Target, a bacterial DUF433 domain-containing protein: MATAFRIPAAVEVVSDPEILGGWPCVAGTRIPAETILLYIKAGAPVAEIVTDYPTLPFGGVDAVRRWAEREGRL

Starting binder, a nanobody (VHH): QVQLQESGGGLVQAGGSLRLSCTTSGFTDSIALLSWFRQAPGEEREFVGSIITIVDKIRYADSVKGRFTISRDNAKNTFYLQMNSLKTEDTAVYYCAALLEDGTEWYWGQGTQVTVSS

Backbone model:
């Protein structure tokens, strides 16, 4: 007998044509991934980013980092 | 071509003030980050402060907060570091650095020496 758990989906960067014309944003927000990426590149700690973007979901900064790595932007 | 040129370094007594300038030229795309770094002999390069241009967010290292101010004059393509209440530990070569909006490549100036005497 196998027991299955539903694992919540990780926050992702998405391109939704209805949000900023499809510009990559943190899912569920209108926060451009590019903006968060610039904070990361500037060396801002996660706490500072969340203070400036309080609607950013948990894991949103990590989602942008993963997206940037996939895009060759880090 | 693409240039960052620092100026305004020099010798100053502790407690004094100095303003550094970084003039940018030859960039074909918008600059997304403008940063100041510094390096003392035998030390690793240390972040001083930056501006994230698209949102006008200015950040400072804790060691300089309240003493240093970053500003920019877009008409002159110039990025400033106003340094007040200088301490001997502020002695370093100061570098201006820029990251383009769509780039992964940092551009660096050649640096300007700041020496703070006691």
């Amino acid at each position: 007998m196998a027991t299955a758990f539903r694992i919540p989906a990780a926050v992702e960067v998405v391109s939704d044509p209805e949000i900023l014309g499809g510009w990559p944003c943190v899912a569920g927000t209108r926060i451009p991934a590019e903006t968060i990426l610039l904070y990361i590149k500037a060396g801002a700690p996660v706490a500072e980013i969340v203070t400036d973007y309080p609607t950013l979901p948990f894991g949103g900064v990590d989602a942008v980092r993963r997206w940037a790595e996939r895009e060759g932007r880090l | 071509q693409v240039q960052l040129q620092e100026s305004g370094g020099g010798l100053v007594q502790a407690g004094g003030s100095l303003r550094l300038s970084c003039t940018t030229s030859g960039f074909t795309d918008s600059i997304a980050l403008l940063s100041w770094f510094r390096q003392a002999p035998g030390e690793e390069r240390e972040f001083v402060g930056s501006i994230i241009t698209i949102v006008d967010k200015i950040r400072y290292a804790d060691s300089v907060k309240g003493r240093f101010t970053i500003s920019r004059d877009n008409a002159k393509n110039t990025f400033y570091l106003q340094m007040n209440s200088l301490k001997t530990e502020d002695t370093a070569v100061y570098y201006c650095a820029a990251l383009l909006e769509d780039g992964t490549e940092w551009y660096w100036g050649q640096g300007t020496q700041v020496t703070v005497s006691s």

The site centres on a helical stretch of the target carrying L38, Y39, K41 and A42, with the acidic E48 and D52 to one side and R73 in a loop. The starting nanobody meets it with all three binding loops, CDR1, CDR2 and CDR3. Residues are numbered sequentially along each chain, not by an antibody scheme. All structures here are predicted, and the outcomes are computed from their interfaces rather than measured. Each mutant is made from the running best and compared with it.

What does I52V do in CDR2 of the starting binder?

Prediction: A large predicted loss. Binder I52 rests against target L38, Y39 and A42, whereas the valine mutant cannot be placed reliably on the target. Valine is only one carbon smaller, which suggests that this hydrophobic patch needs the full reach of isoleucine. I52 stays.

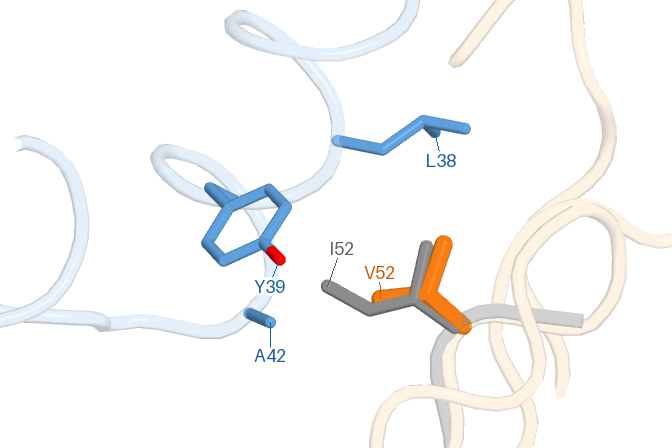
I52V laid onto the earlier design's pose, with the old side chain gray, the new one orange, and target L38, Y39 and A42 blue. Only one of the repeated predictions is pictured each time, with dashes for its possible hydrogen bonds; only those that persist from model to model count as bonds in the text.

How does A32G in CDR1 fare?

Prediction: The modelled interface improves, and this mutant becomes the running best. Alanine packs against target L38, which glycine only grazes. Elsewhere, binder I54 gains contact with target T35, and the backbone of binder D102 forms a hydrogen bond to target R73. Removing the methyl group may let the loops settle more closely around the helix.

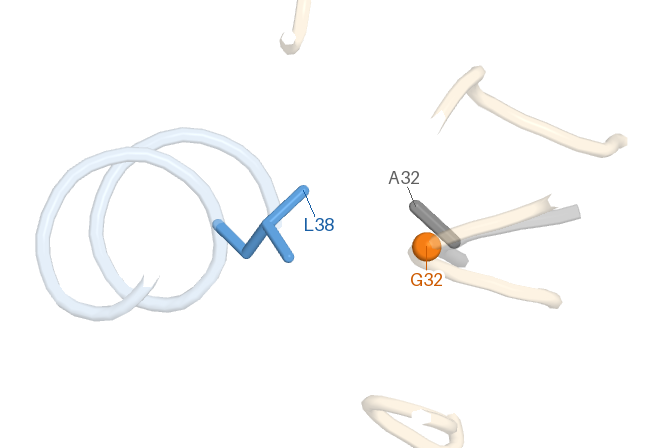
A32G beside target L38.

What if the same position takes methionine, G32M?

Prediction: The mutant scores below the running best, so G32 is kept. Methionine restores packing against target L38, but both contacts gained with glycine disappear, as does the packing of binder K57 against target E48. A side chain here seems to gain local contact at its neighbours' expense.

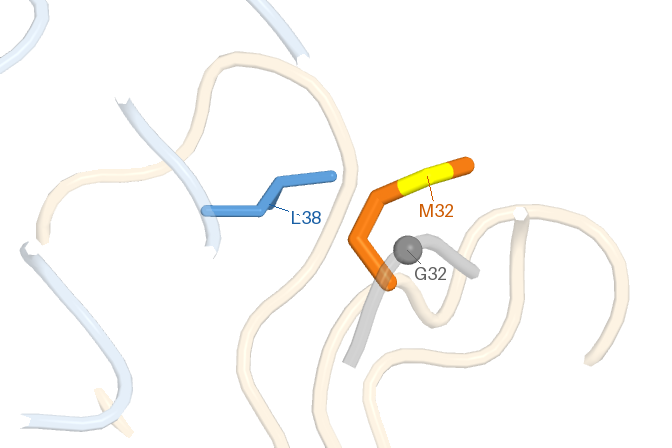
G32M beside target L38.

What follows from placing an aromatic ring in CDR2 with I54Y?

Prediction: Predicted binding is greatly reduced. Binder I54 lies against target T35 and L38, and with tyrosine no dependable binding arrangement emerges. The ring is probably too bulky for this spot on the helix.

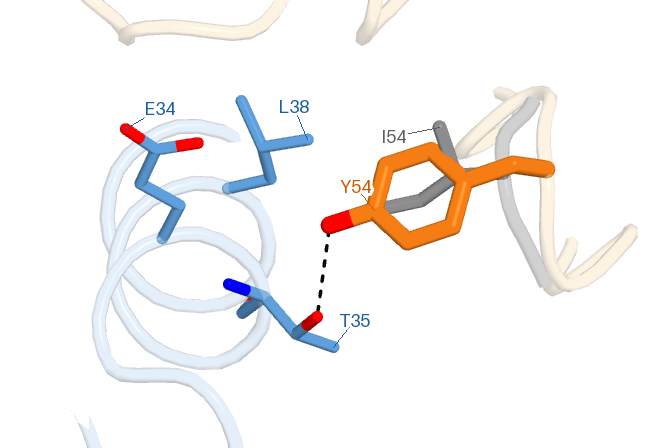
I54Y with target E34, T35 and L38.

How does L99V in CDR3 compare?

Prediction: A predicted gain, and V99 is carried forward. Leucine contacts target K41, while valine contacts both L38 and K41. Target K41 also picks up a hydrogen bond from the backbone of binder T104 and packing from binder W106, although T104 loses contact with target R73. The shorter side chain may draw CDR3 toward the helix.

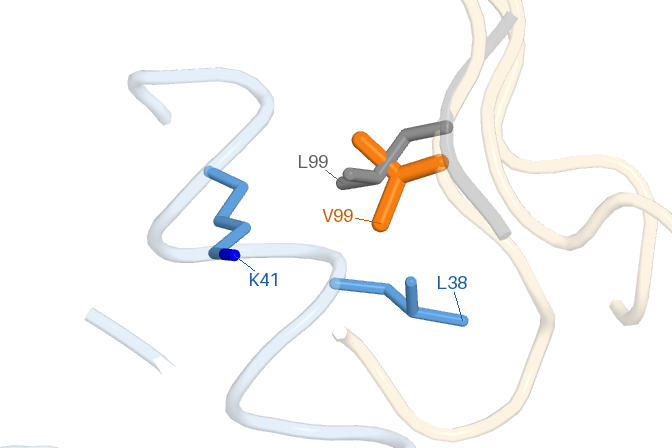
L99V with target L38 and K41.

Does exchanging isomers in CDR1, L33I, matter?

Prediction: The modelled interface deteriorates sharply, so L33 remains. Isoleucine keeps leucine's contacts with target K41 and A42 and adds L38. However, binder V55 parts from target Y39, binder V99 parts from target K41, and binder R59 loses its hydrogen bond to the target G43 backbone. Binder E101 also ends up near target E34, another negative charge. Branching closer to the backbone plausibly shifts the whole binder.

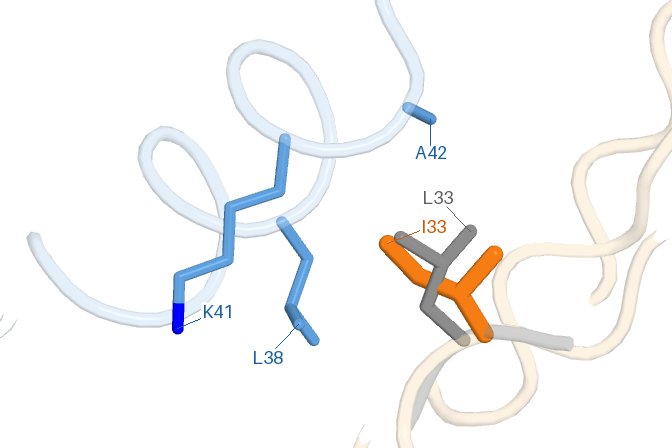
L33I with target L38, K41 and A42.

What does a small polar residue do in CDR2, as in I54S?

Prediction: The predicted effect is strongly negative. Isoleucine covers target T35 and L38, but serine makes no lasting contact with the target. Taken with the tyrosine mutant, this suggests that position 54 needs a medium-sized hydrophobic side chain.

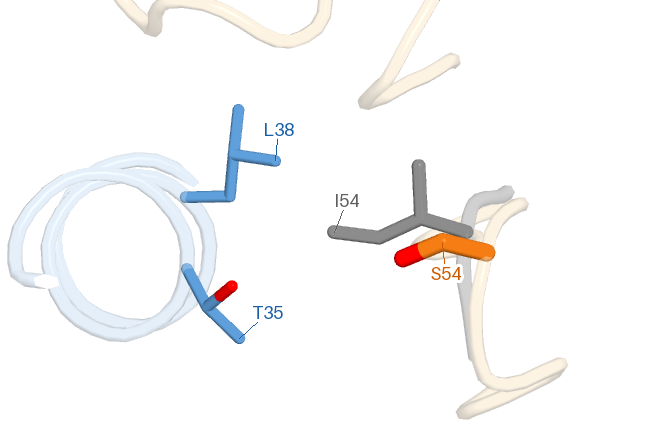
I54S with target T35 and L38.

How does the interface respond to G32W in CDR1?

Prediction: This mutant scores far below the running best. Glycine only brushes target L38, and tryptophan leaves the binder's placement uncertain. Alanine, methionine and tryptophan all trail glycine, consistent with a position that has little room to spare.

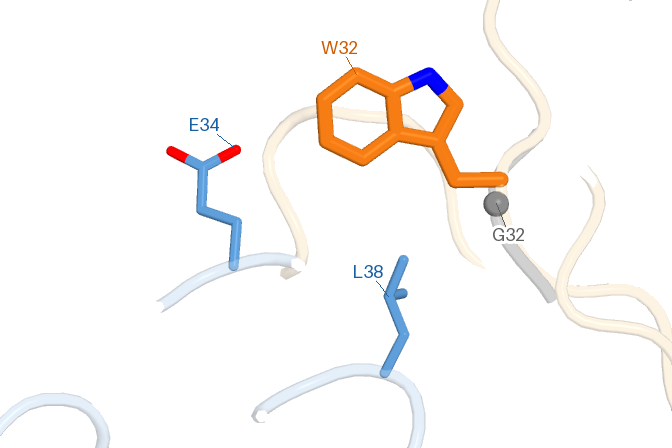
G32W with target E34 and L38.

What comes of moving a branch point in CDR2 with I52L?

Prediction: Predicted binding is much reduced. Isoleucine's fit against target L38, Y39 and A42 gives way to a complex too uncertain to interpret. Leucine has the same volume, so the two mutations at this position point to a need for isoleucine's shape as well as its size.

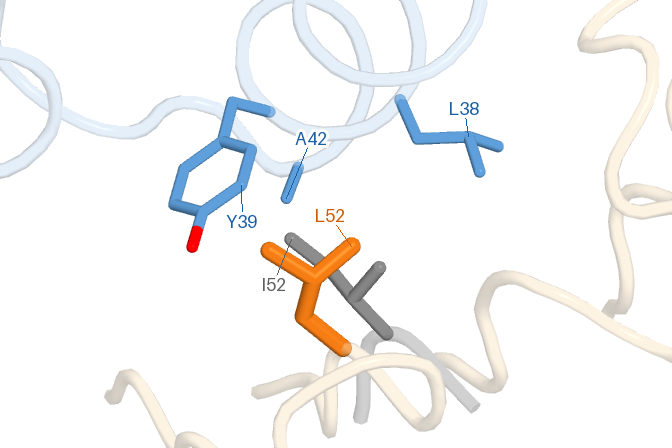
I52L with target L38, Y39 and A42.

What happens when G103Q adds a side chain to CDR3?

Prediction: The result is a large predicted loss. The backbone of binder G103 hydrogen-bonds to target K41, while the glutamine mutant has no trustworthy docked position. Glycine may allow a turn that other residues find strained, or there may be no space for a side chain.

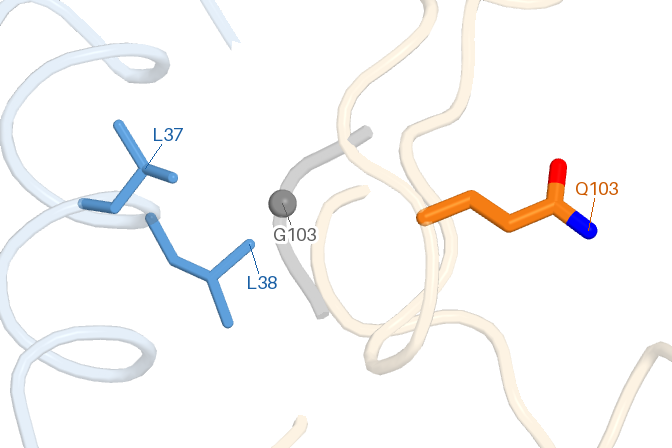
G103Q laid onto the earlier design's pose, with target L37 and L38.

What is the effect of trading a ring for an amide in CDR3, W106N?

Prediction: Predicted binding is essentially unchanged, and the running best keeps W106. Tryptophan leans on target K41, which asparagine hardly reaches. Binder V99 and T104 also lose their contacts with that lysine, while T104 regains packing against target R73. That exchange may compensate, or the ring may simply contribute little.

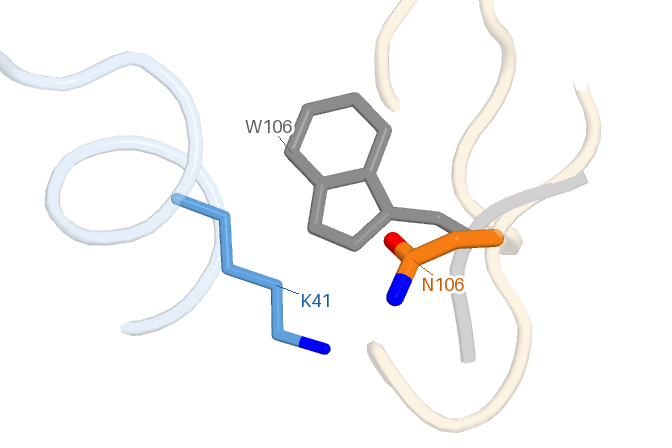
W106N beside target K41.

Does lengthening an acidic side chain in CDR3, D102E, change anything?

Prediction: The mutant scores far below the running best. Binder D102 hydrogen-bonds to target R73 through its backbone, and with glutamate no reliable complex is predicted. A backbone contact does not explain such sensitivity, though aspartate might help to shape the loop.

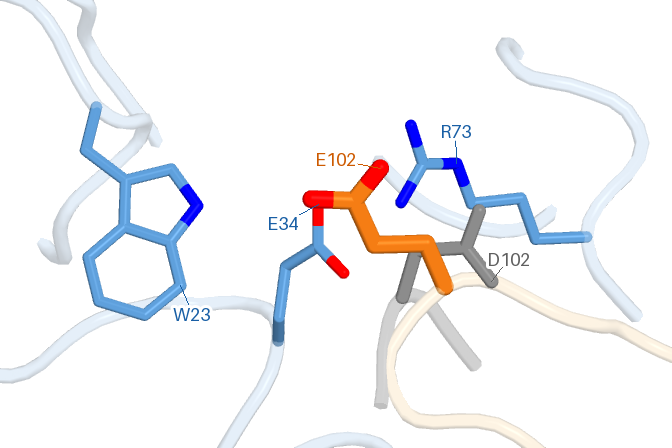
D102E with target W23, E34 and R73.

How does K57V in CDR2 turn out?

Prediction: The predicted effect is negative, and K57 stays. Lysine lies along target Y39 and E48 and forms salt bridges with target E48 and D52. Valine retains only the Y39 contact, so the loss probably reflects the missing positive charge opposite the acidic pair.

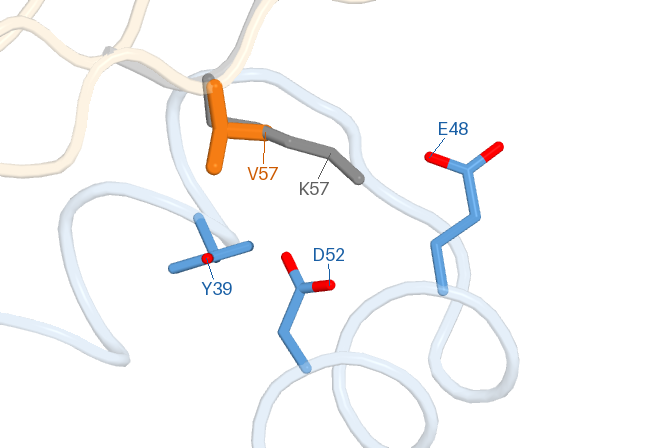
K57V with target Y39, E48 and D52.

What does a positive charge in CDR3 do, introduced by T104R?

Prediction: Predicted binding is improved, making this the new running best. Arginine keeps threonine's backbone hydrogen bond to target K41 and adds both a salt bridge to target E71 and a hydrogen bond to that residue's backbone. It also packs against target R73. This brings two positive charges close together, but the new interactions appear to outweigh the repulsion.

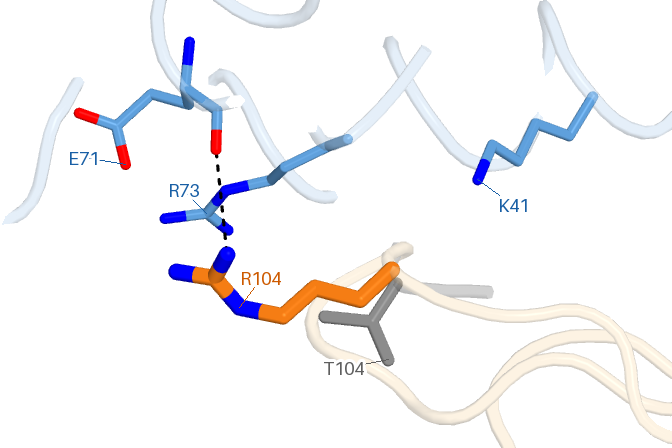
T104R with target K41, E71 and R73.

What if the CDR3 aspartate becomes hydrophobic, D102L?

Prediction: The modelled interface deteriorates greatly. Leucine preserves the backbone hydrogen bond to target R73 and adds contact with target W23. Yet binder V55 leaves target Y39, binder R59 and R104 lose their hydrogen bonds to target G43 and K41 respectively, and binder E101 approaches the like-charged target E34. Since glutamate also fares poorly, aspartate's short polar side chain may be what holds the loop in position.

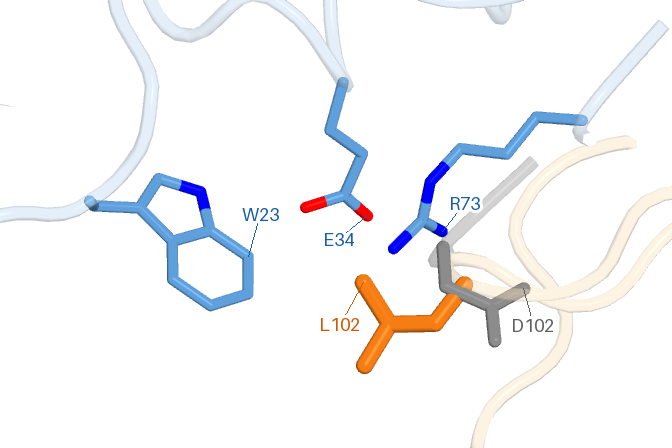
D102L with target W23, E34 and R73.

Where does R59N in CDR2 rank?

Prediction: It scores below the running best, so R59 is retained. Arginine hydrogen-bonds to the backbone of target A42 and G43, packs against target A44 and E48, and forms a salt bridge with E48. Asparagine makes only glancing contact with E48, and likely lacks both the length and the charge for this role.

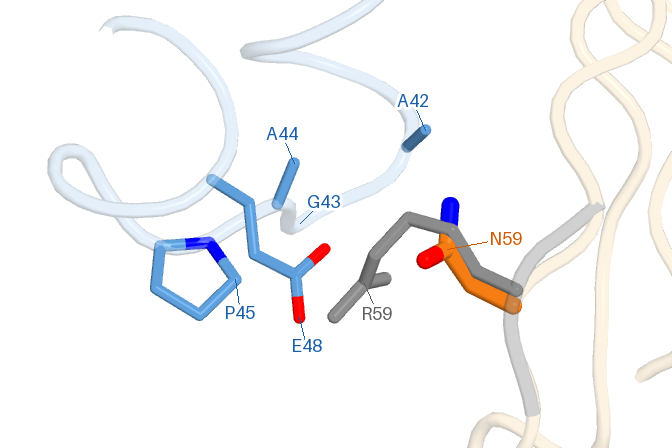
R59N with target A42, G43, A44, P45 and E48.

The overall best design combines A32G, L99V and T104R. It scores far above the starting binder, and its interface is predicted with confidence.

Its sequence: QVQLQESGGGLVQAGGSLRLSCTTSGFTDSIGLLSWFRQAPGEEREFVGSIITIVDKIRYADSVKGRFTISRDNAKNTFYLQMNSLKTEDTAVYYCAAVLEDGREWYWGQGTQVTVSS

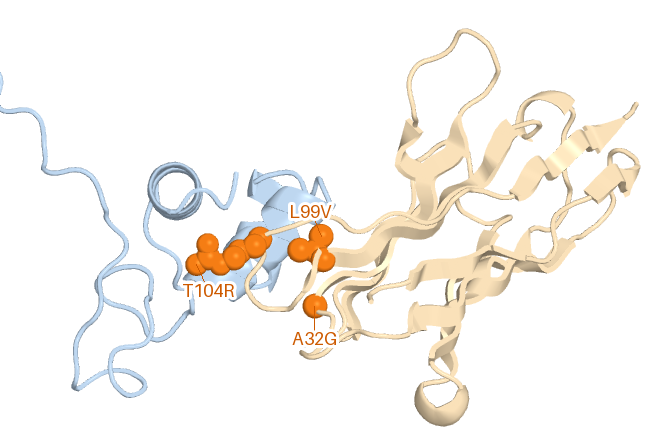
The whole final complex, with the target pale blue, the binder pale orange, and side chains that differ from the start as orange spheres.

The predictions favor a binder that fits closely over the target's helical patch of T35, L38, Y39, K41 and A42. Binder L33, I52 and I54 carry this packing, and each needs an aliphatic side chain of a particular size or shape. Even isomer swaps at 33 and 52 bring large predicted losses. Nearby, smaller residues are preferred, with glycine at binder position 32 and valine over leucine at 99.

Around that core, the predictions favor long, positively charged side chains: binder K57 and R59 facing the target's acidic E48 and D52 region, and binder R104 reaching target E71. CDR3 does best with D102 and G103 intact, their backbones bonding to target R73 and K41, while position 106 tolerates asparagine. The changes to avoid are bulk at binder position 32, a large ring or small polar residue at 54, loss of charge at 57 or 59, and mutations that gain one hydrophobic contact while disturbing others across the interface.